# Fitting a nanobody to a CopG domain-containing protein

How do you grip a surface that mixes greasy side chains with polar groups? Covering the first can pay well, but burying the second without a hydrogen-bond partner is costly. That is the problem on this ribbon-helix-helix CopG domain-containing protein, where V100, L104, W84 and I132 sit among amides and exposed backbone.

Target: MSAGTPRHTIRVSDELWNEAHRKAVREGTSVSELIRIRLREYVAAPVEHRHTIADSLVYLVPHAFNDLHGPAAGTVELPLHLDWGPETSYTVVDDGSCSVLYQLTLQNSGSIEEICRIVHPARLTALWPTMILPARCRQLWENTFPQLPATREAKEHRSWTTLSA

Starting nanobody: QVQLQESGGGLVQAGGSLRLSCVASGRLSDNTMTVWFRQAPGKERKFVAAIYDGQTEYAESVKGRFTISRDNAKNTVHLQMNSLKPEDTAVYYCHSADFRRRKGYWGKGTQVTVSS

The two are predicted to dock like this:
């Protein structure tokens, strides 16, 4: 065993590892050195700058529920980076359309301010049980805002009671 | 690059059934949400049904009558429409949001007409 730096283990697919290795060799470095550099950068970064390292890999969540101030009525036009199709307009009073709008926004936005401008807190709370989100996205939001899992649990309880009858 | 094409629309009598298909011309990632919308003449586009991550949701007006399903092997999403009513008359559009590629796609729509 090495007498110096301790070893740690991570699980990485062979495909990703081999591609990283080939690129590292071309650049005159190693995968191990790249990992050390990125870890040092992560540790050194201020908390408010962590989003730069993980922006493409994690979903953003506002710090406070009261920061949400999107419209409760009317139509919202999504910017192209959130919805790249020819139809970018969503009617927020239609529950299904508003749910799609929020699903696109929560998964695609790279800005907490943008999320706060689009999402309305009462609409989000009402729609939350029927929104279809990746487990990680749902978990991050529910861990931050306890009113959200309570809403989903209440709807699930009513459904189980109805089925049992 | 990827294009969506709806098919399966047409004229049907009330109480009848239609099966709509939305076929993508290229590969969509496994992180794709597909939504059916419909738009009646002179009205705003309305949500019908969505499928994403093995879960489905429906507008209340179609619950129990419509079923959305995905066939990943054929890169196709279906909308089975049963017990059709004249108020279901609309152009039906499919929309796919591919979150891995960060791209969205819309079909050109297919007309469904339900006669009384």
């Amino acid at each position: 065993m090495s007498a110096g730096t301790p070893r740690h283990t991570i699980r990485v697919s062979d495909e990703l590892w081999n591609e990283a290795h080939r690129k590292a060799v071309r650049e005159g470095t190693s995968v191990s050195e790249l990992i050390r550099i990125r870890l040092r950068e992560y540790v050194a970064a201020p908390v408010e700058h962590r989003h730069t390292i993980a922006d493409s890999l994690v979903y953003l969540v506002p710090h406070a529920f009261n920061d949400l101030h999107g419209p409760a009525a009317g139509t919202v036009e999504l910017p192209l980076h959130l919805d790249w199709g020819p139809e970018t307009s969503y009617t927020v009073v239609d529950d299904g359309s508003c749910s799609v709008l929020y699903q696109l926004t929560l998964q695609n936005s790279g800005s907490i301010e943008e999320i706060c401008r689009i999402v309305h807190p009462a609409r989000l709370t009402a729609l939350w049980p029927t929104m279809i989100l990746p487990a990680r996205c749902r978990q991050l939001w529910e861990n931050t805002f306890p009113q959200l899992p309570a809403t989903r649990e209440a709807k699930e309880h009513r459904s189980w009671t109805t089925l049992s009858a | 690059q990827v294009q969506l094409q709806e098919s399966g629309g047409g004229l049907v009598q009330a109480g009848g059934s239609l099966r709509l298909s939305c076929v993508a011309s290229g590969r969509l990632s496994d992180n794709t949400m597909t939504v059916w919308f419909r738009q009646a003449p002179g009205k705003e586009r309305k949500f019908v049904a969505a499928i994403y991550d093995g879960q489905t949701e429906y507008a209340e007006s179609v619950k129990g009558r419509f079923t959305i399903s995905r066939d990943n092997a054929k890169n196709t999403v279906h909308l089975q429409m049963n017990s059709l009513k004249p108020e279901d008359t609309a152009v039906y559009y499919c929309h796919s949001a591919d979150f891995r590629r960060r791209k969205g796609y819309w079909g050109k729509g297919t007309q469904v007409t339900v006669s009384s």

Structures and binding outcomes here all come from prediction, not measurement. Numbering runs sequentially along each chain, with no antibody scheme. Substitutions are always in the nanobody, and each round is compared with the working design, the best up to that point.

## Round 1: K103→N

Q: In CDR3, K103 grazes the target's W84. Can a short amide replace it?

A: Predicted affinity is far lower, and the variant finds no convincing placement. So faint a contact does not explain the loss.

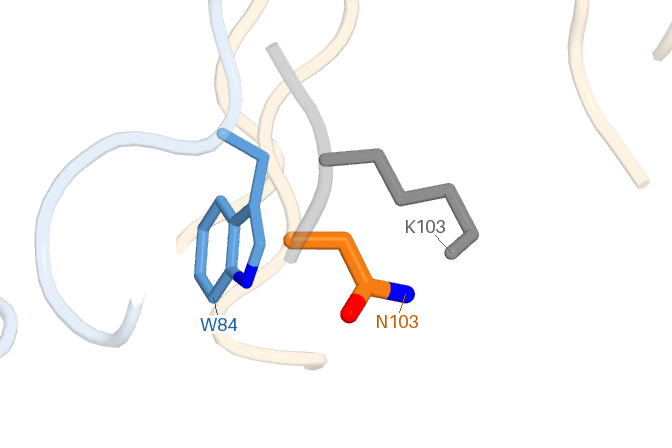
K103→N near the target's W84, with the old side chain gray, the new one orange and target residues blue. Only one of the repeated predictions is pictured each time, with dashes for its possible hydrogen bonds; the text goes by what most predictions agree on, which may be fewer bonds.

## Round 2: N31→G and K103→R

Q: N31 in CDR1 has no lasting contact, and K103 skims the target's W84. What do glycine and arginine bring?

A: The pair is predicted to impair binding severely. R103 rests against W84, G31 makes no stable contact, and the nanobody shifts. Keeping the charge at 103 is not enough in this combination.

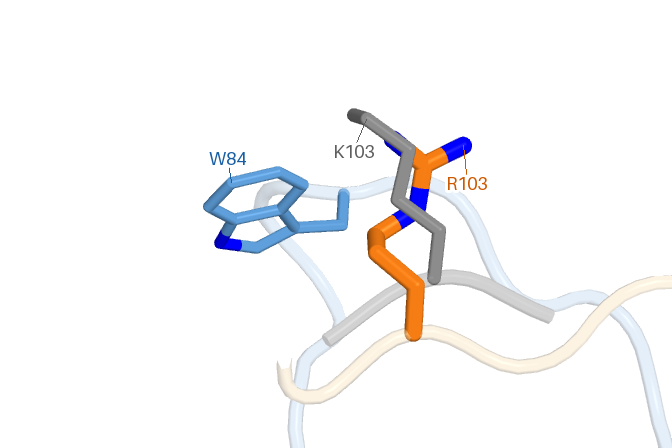
K103→R beside the target's W84.

## Round 3: F99→S and R102→K

Q: In CDR3, F99 lies against the target's L104, Q107 and N108, while R102 touches W84 and hydrogen-bonds to N108's backbone. Can both be smaller?

A: Expect a much weaker binder. The nanobody moves, S99 meets the target's Y59, and K102 bonds to the V58 and Q107 backbones. Hydrogen bonds from the binder's F47 and Y52 disappear. Serine probably cannot replace the ring's nonpolar surface.

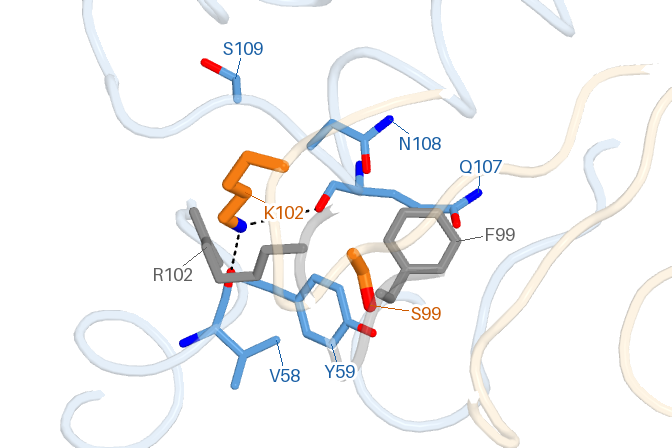
F99→S and R102→K, overlaid on the new pose, with the target's V58, Y59, Q107 and N108.

## Round 4: F99→I and R102→Y

Q: What if the same residues, covering the target's L104, Q107, N108 and W84, become isoleucine and tyrosine?

A: The predicted effect is strongly negative, and no reliable pose emerges. Isoleucine lacks the flat ring and tyrosine lacks the charge, so either could be responsible.

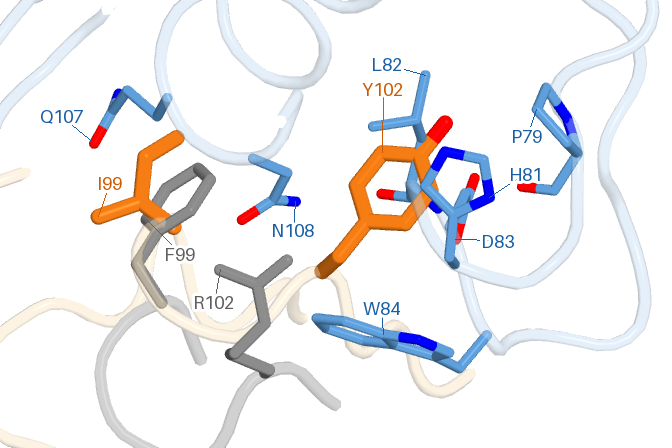
F99→I and R102→Y, overlaid on the earlier pose, near the target's W84, Q107 and N108.

## Round 5: D98→R

Q: D98 in CDR3 only brushes the target's W84. Does its charge matter?

A: Reversal is predicted to impair binding badly, leaving the placement uncertain. Target contacts offer little explanation, though the aspartate might help shape this arginine-rich loop.

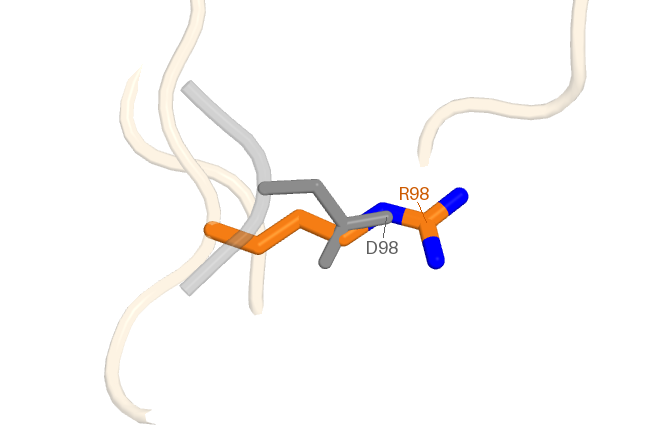
D98→R, with no target residue close enough to draw.

## Round 6: M33→L and A97→S

Q: M33 in CDR1 covers the target's Q103 and L104, and A97 in CDR3 just reaches L104. How do leucine and serine fare?

A: Predicted affinity falls sharply. L33 retains only Q103, and S97 meets W84. The nanobody shifts, making new contacts but pulling V35 and F37 off the target's V100. Uncovering that nonpolar patch is a likely cost.

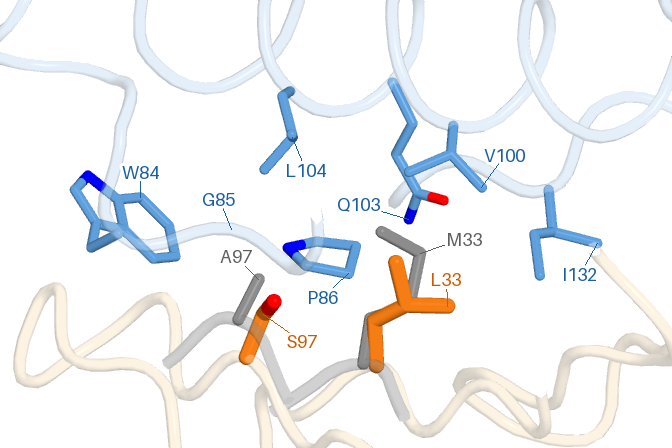
M33→L and A97→S among the target's W84, V100, Q103 and L104.

## Round 7: R100→L and R102→K

Q: R100 in CDR3 has no regular partner, while R102 contacts the target's W84 and N108 backbone. What about leucine and lysine?

A: This pair is predicted to improve binding, and both join the working design. L100 lightly touches the target's L57, and K102 keeps the backbone bond while leaning on N108. Trading an unpaired charge for a nonpolar contact may help, though neither substitution is tested alone.

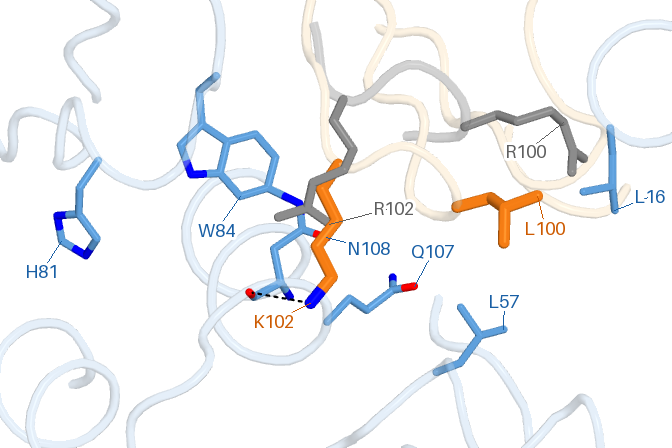
R100→L and R102→K near the target's L57, W84 and N108.

## Round 8: Q55→Y and K102→R

Q: Q55 in CDR2 sits against the target's I132, and K102 against N108, bonding to its backbone. Is there room for larger residues?

A: The variant is expected to be a far weaker binder. Y55 touches both I132 and W160, while R102 keeps the hydrogen bond but loses the packing. The added aromatic contact apparently cannot offset whatever the pair disturbs.

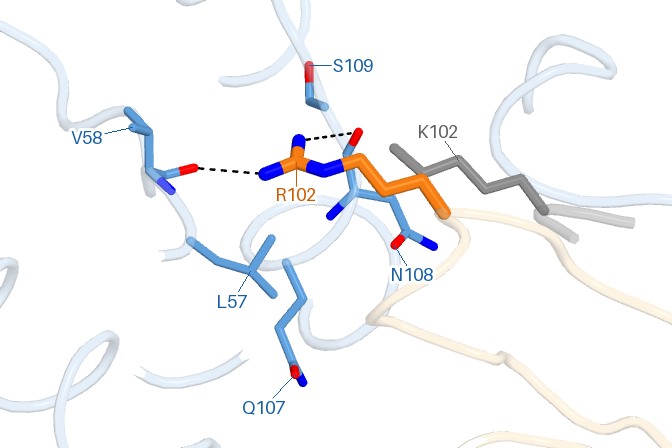
K102→R near the target's Q107 and N108.

## Round 9: R27→Y and V35→M

Q: In CDR1, R27 has no consistent contact and V35 meets the target's V100. What do tyrosine and methionine do?

A: The predicted effect is large and negative. Y27 finds no partner, while M35 touches the target's P86 and V100. As the pose changes, the binder's F37 leaves Y90 and V100, and F47 loses its bond to D94. The longer methionine may pry the framework away.

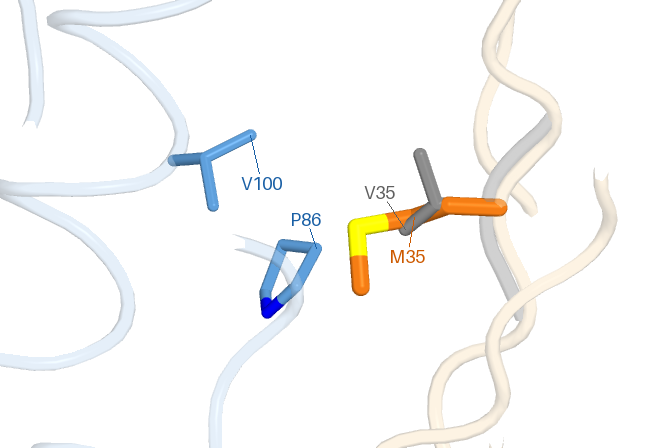
V35→M, overlaid on the new pose, with the target's P86 and V100.

## Round 10: D30→S and E57→Y

Q: D30 in CDR1 holds no contact, and E57 in CDR2 grazes the target's T130 and I132. What follows when both acids go?

A: Predicted affinity is much lower. S30 stays unengaged, Y57 presses against the target's I132 and W160, and the nanobody moves. The ring may fit only by displacing the wider interface.

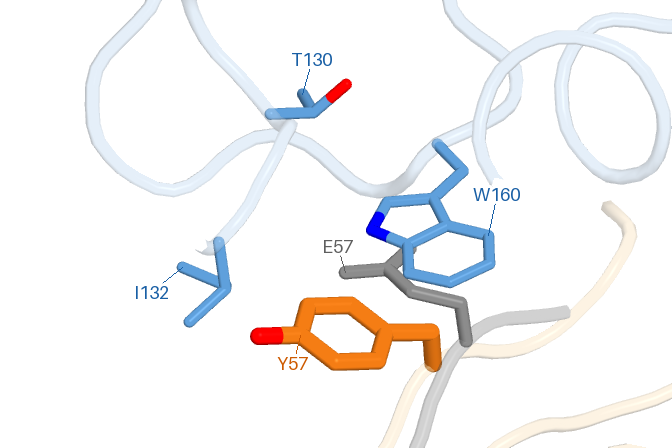
E57→Y beside the target's T130, I132 and W160.

## Round 11: G26→L and E57→K

Q: G26 in CDR1 has no stable contact, and E57 still skims the target's T130 and I132. How does a leucine and lysine pairing compare?

A: It is expected to be a stronger binder, and both substitutions carry forward. L26 gains no partner, and K57 brushes the target's S99 and T130. These light contacts explain little; charge or loop shape could be responsible.

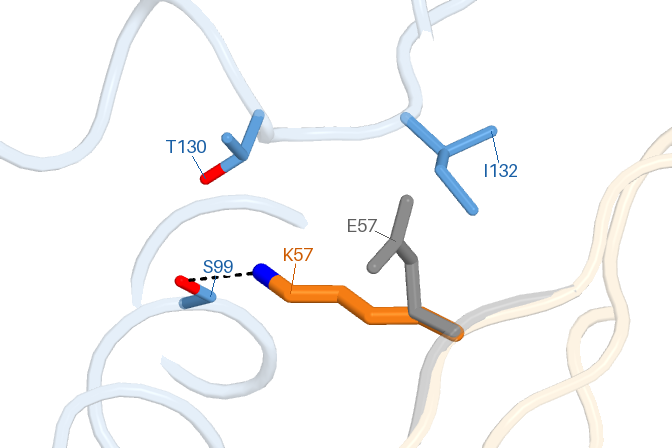
E57→K, overlaid on the new pose, with the target's S99, T130 and I132.

## Round 12: K102→T and K103→Q

Q: K102 now bonds to the target's Q107 backbone and touches N108, while K103 grazes L80, H81, L82 and N108. Can neutral residues serve?

A: The predicted effect is negative. T102 bonds to N108 through its own backbone, and the binder's Q103 bonds to L80's backbone and touches L82 and W84. But the pose shifts, costing contacts with the target's V100, Q107 and I132. The lysines' reach or charge may help seat the loop.

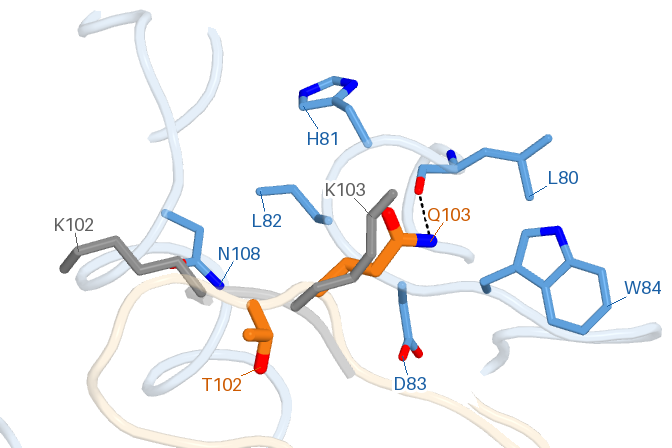
K102→T and K103→Q, overlaid on the new pose, near the target's L80, L82, W84 and N108.

## Round 13: Y105→W

Q: Y105 in CDR3 rests on the target's W84. What does a larger ring do?

A: Predicted affinity is higher, so W105 enters the working design. It has the same partner, and its broader face probably covers more of W84.

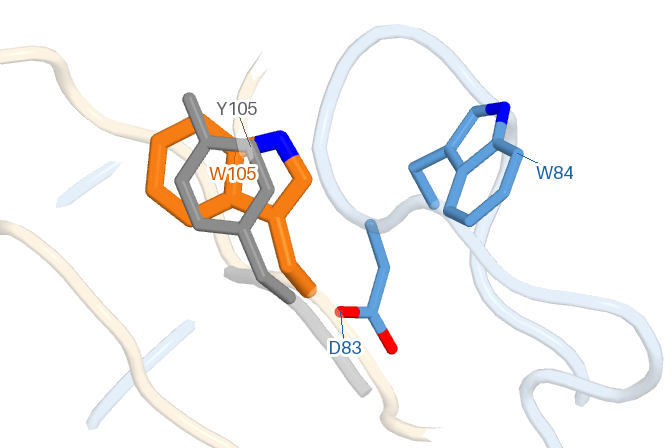
Y105→W beside the target's D83 and W84.

## Round 14: Y52→A

Q: Y52 in CDR2 hydrogen-bonds to the target's Q107 and touches I132. What happens without its ring?

A: Predicted binding is essentially unchanged, and Y52 stays. Alanine loses the bond but still meets I132, suggesting that the bond adds little overall.

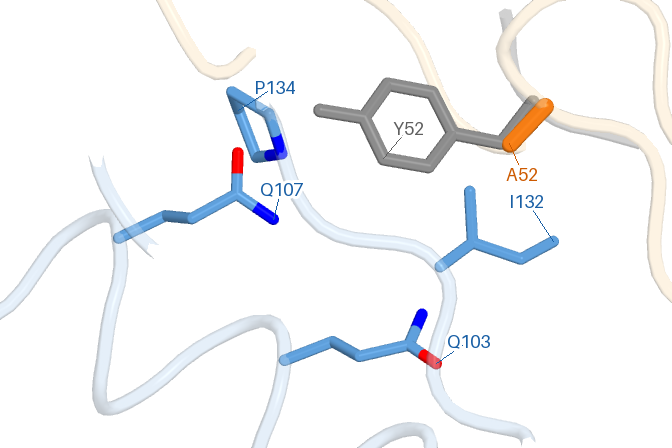
Y52→A near the target's Q107 and I132.

## Round 15: D30→T and Y52→L

Q: D30 has no partner, and Y52 engages the target's Q107 and I132. How do threonine and leucine perform?

A: They are predicted to impair binding greatly. T30 remains unengaged, while L52 touches the target's I132, L133 and P134. Nearby contacts grow, but the framework's F37 and E44 lose hold of Y90, S97 and T91. Since alanine is tolerated at 52, leucine's shape or T30 is a likelier cause than the missing bond.

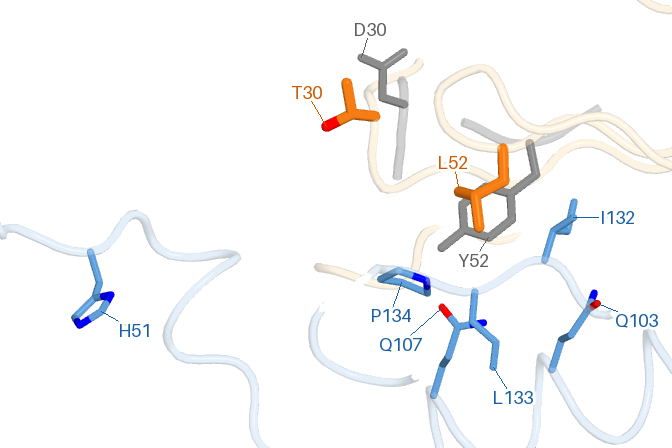
D30→T and Y52→L with the target's H51, Q107, I132, L133 and P134.

## Round 16: D30→S

Q: D30 makes no lasting target contact. What does serine do on its own?

A: The predicted effect is about neutral, and D30 is retained. S30 also lacks a partner. This points to E57→Y as the problem in round 10, although the background has since changed.

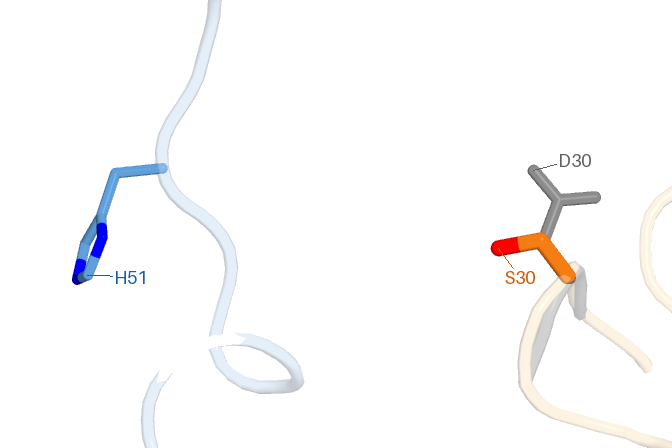
D30→S near the target's H51.

## Round 17: V35→Y

Q: V35 nestles against the target's V100. Can an aromatic take its place?

A: The variant is expected to bind far more weakly, with no dependable pose. Together with round 9, this suggests a space too tight for larger residues.

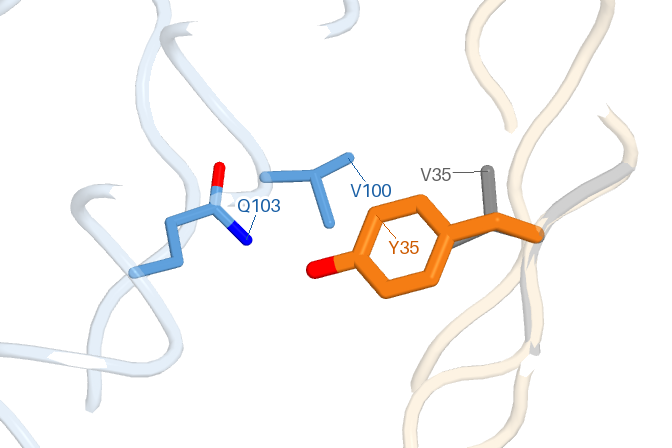
V35→Y, overlaid on the earlier pose, beside the target's V100 and Q103.

## The resulting design

The best design carries G26→L, E57→K, R100→L, R102→K and Y105→W. Its predicted affinity is far higher than the starting nanobody's, and its interface is confidently modelled.

Final nanobody: QVQLQESGGGLVQAGGSLRLSCVASLRLSDNTMTVWFRQAPGKERKFVAAIYDGQTKYAESVKGRFTISRDNAKNTVHLQMNSLKPEDTAVYYCHSADFLRKKGWWGKGTQVTVSS

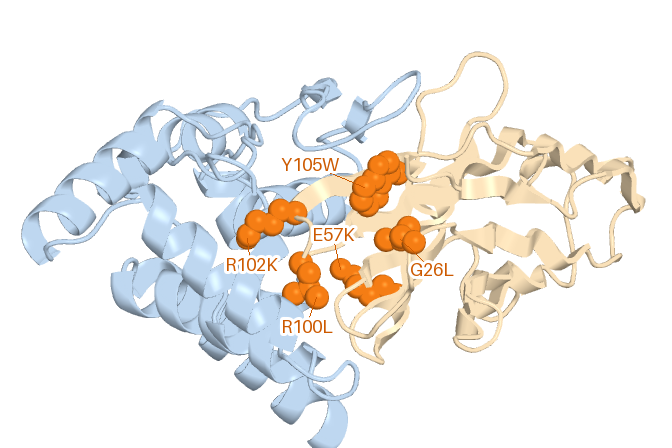
The final complex, with the target pale blue, the nanobody pale orange and substituted side chains as orange spheres.

## What this target wants

The predictions favor a close-fitting nonpolar center. The binder's M33, V35, F37 and F47 surround the target's V100, with position 35 best kept small, while A97 and the aromatic F99 cover L104. Hydrogen bonds anchor this core: F47's backbone to the target's D94 and S97, H95 to D83 and Y90, and the G104 and W106 backbones to W84's.

Around it, they favor a broad aromatic at binder position 105 against the target's W84, and leucine at 100 against I53 and L57. Long, flexible lysines suit 57 and 102, reaching the target's T130 and Q107 backbones, although the evidence at 57, 100 and 102 comes from paired substitutions. D98 and K103 are best left alone, whereas 30 tolerates serine and 52 alanine.

The predictions discourage bulk at 35 and, less certainly, losing the ring at 99 or adding tyrosine at 55 or 57. Extra contacts around the target's I132 repeatedly accompany lower predicted affinity, often as the framework loses its grip.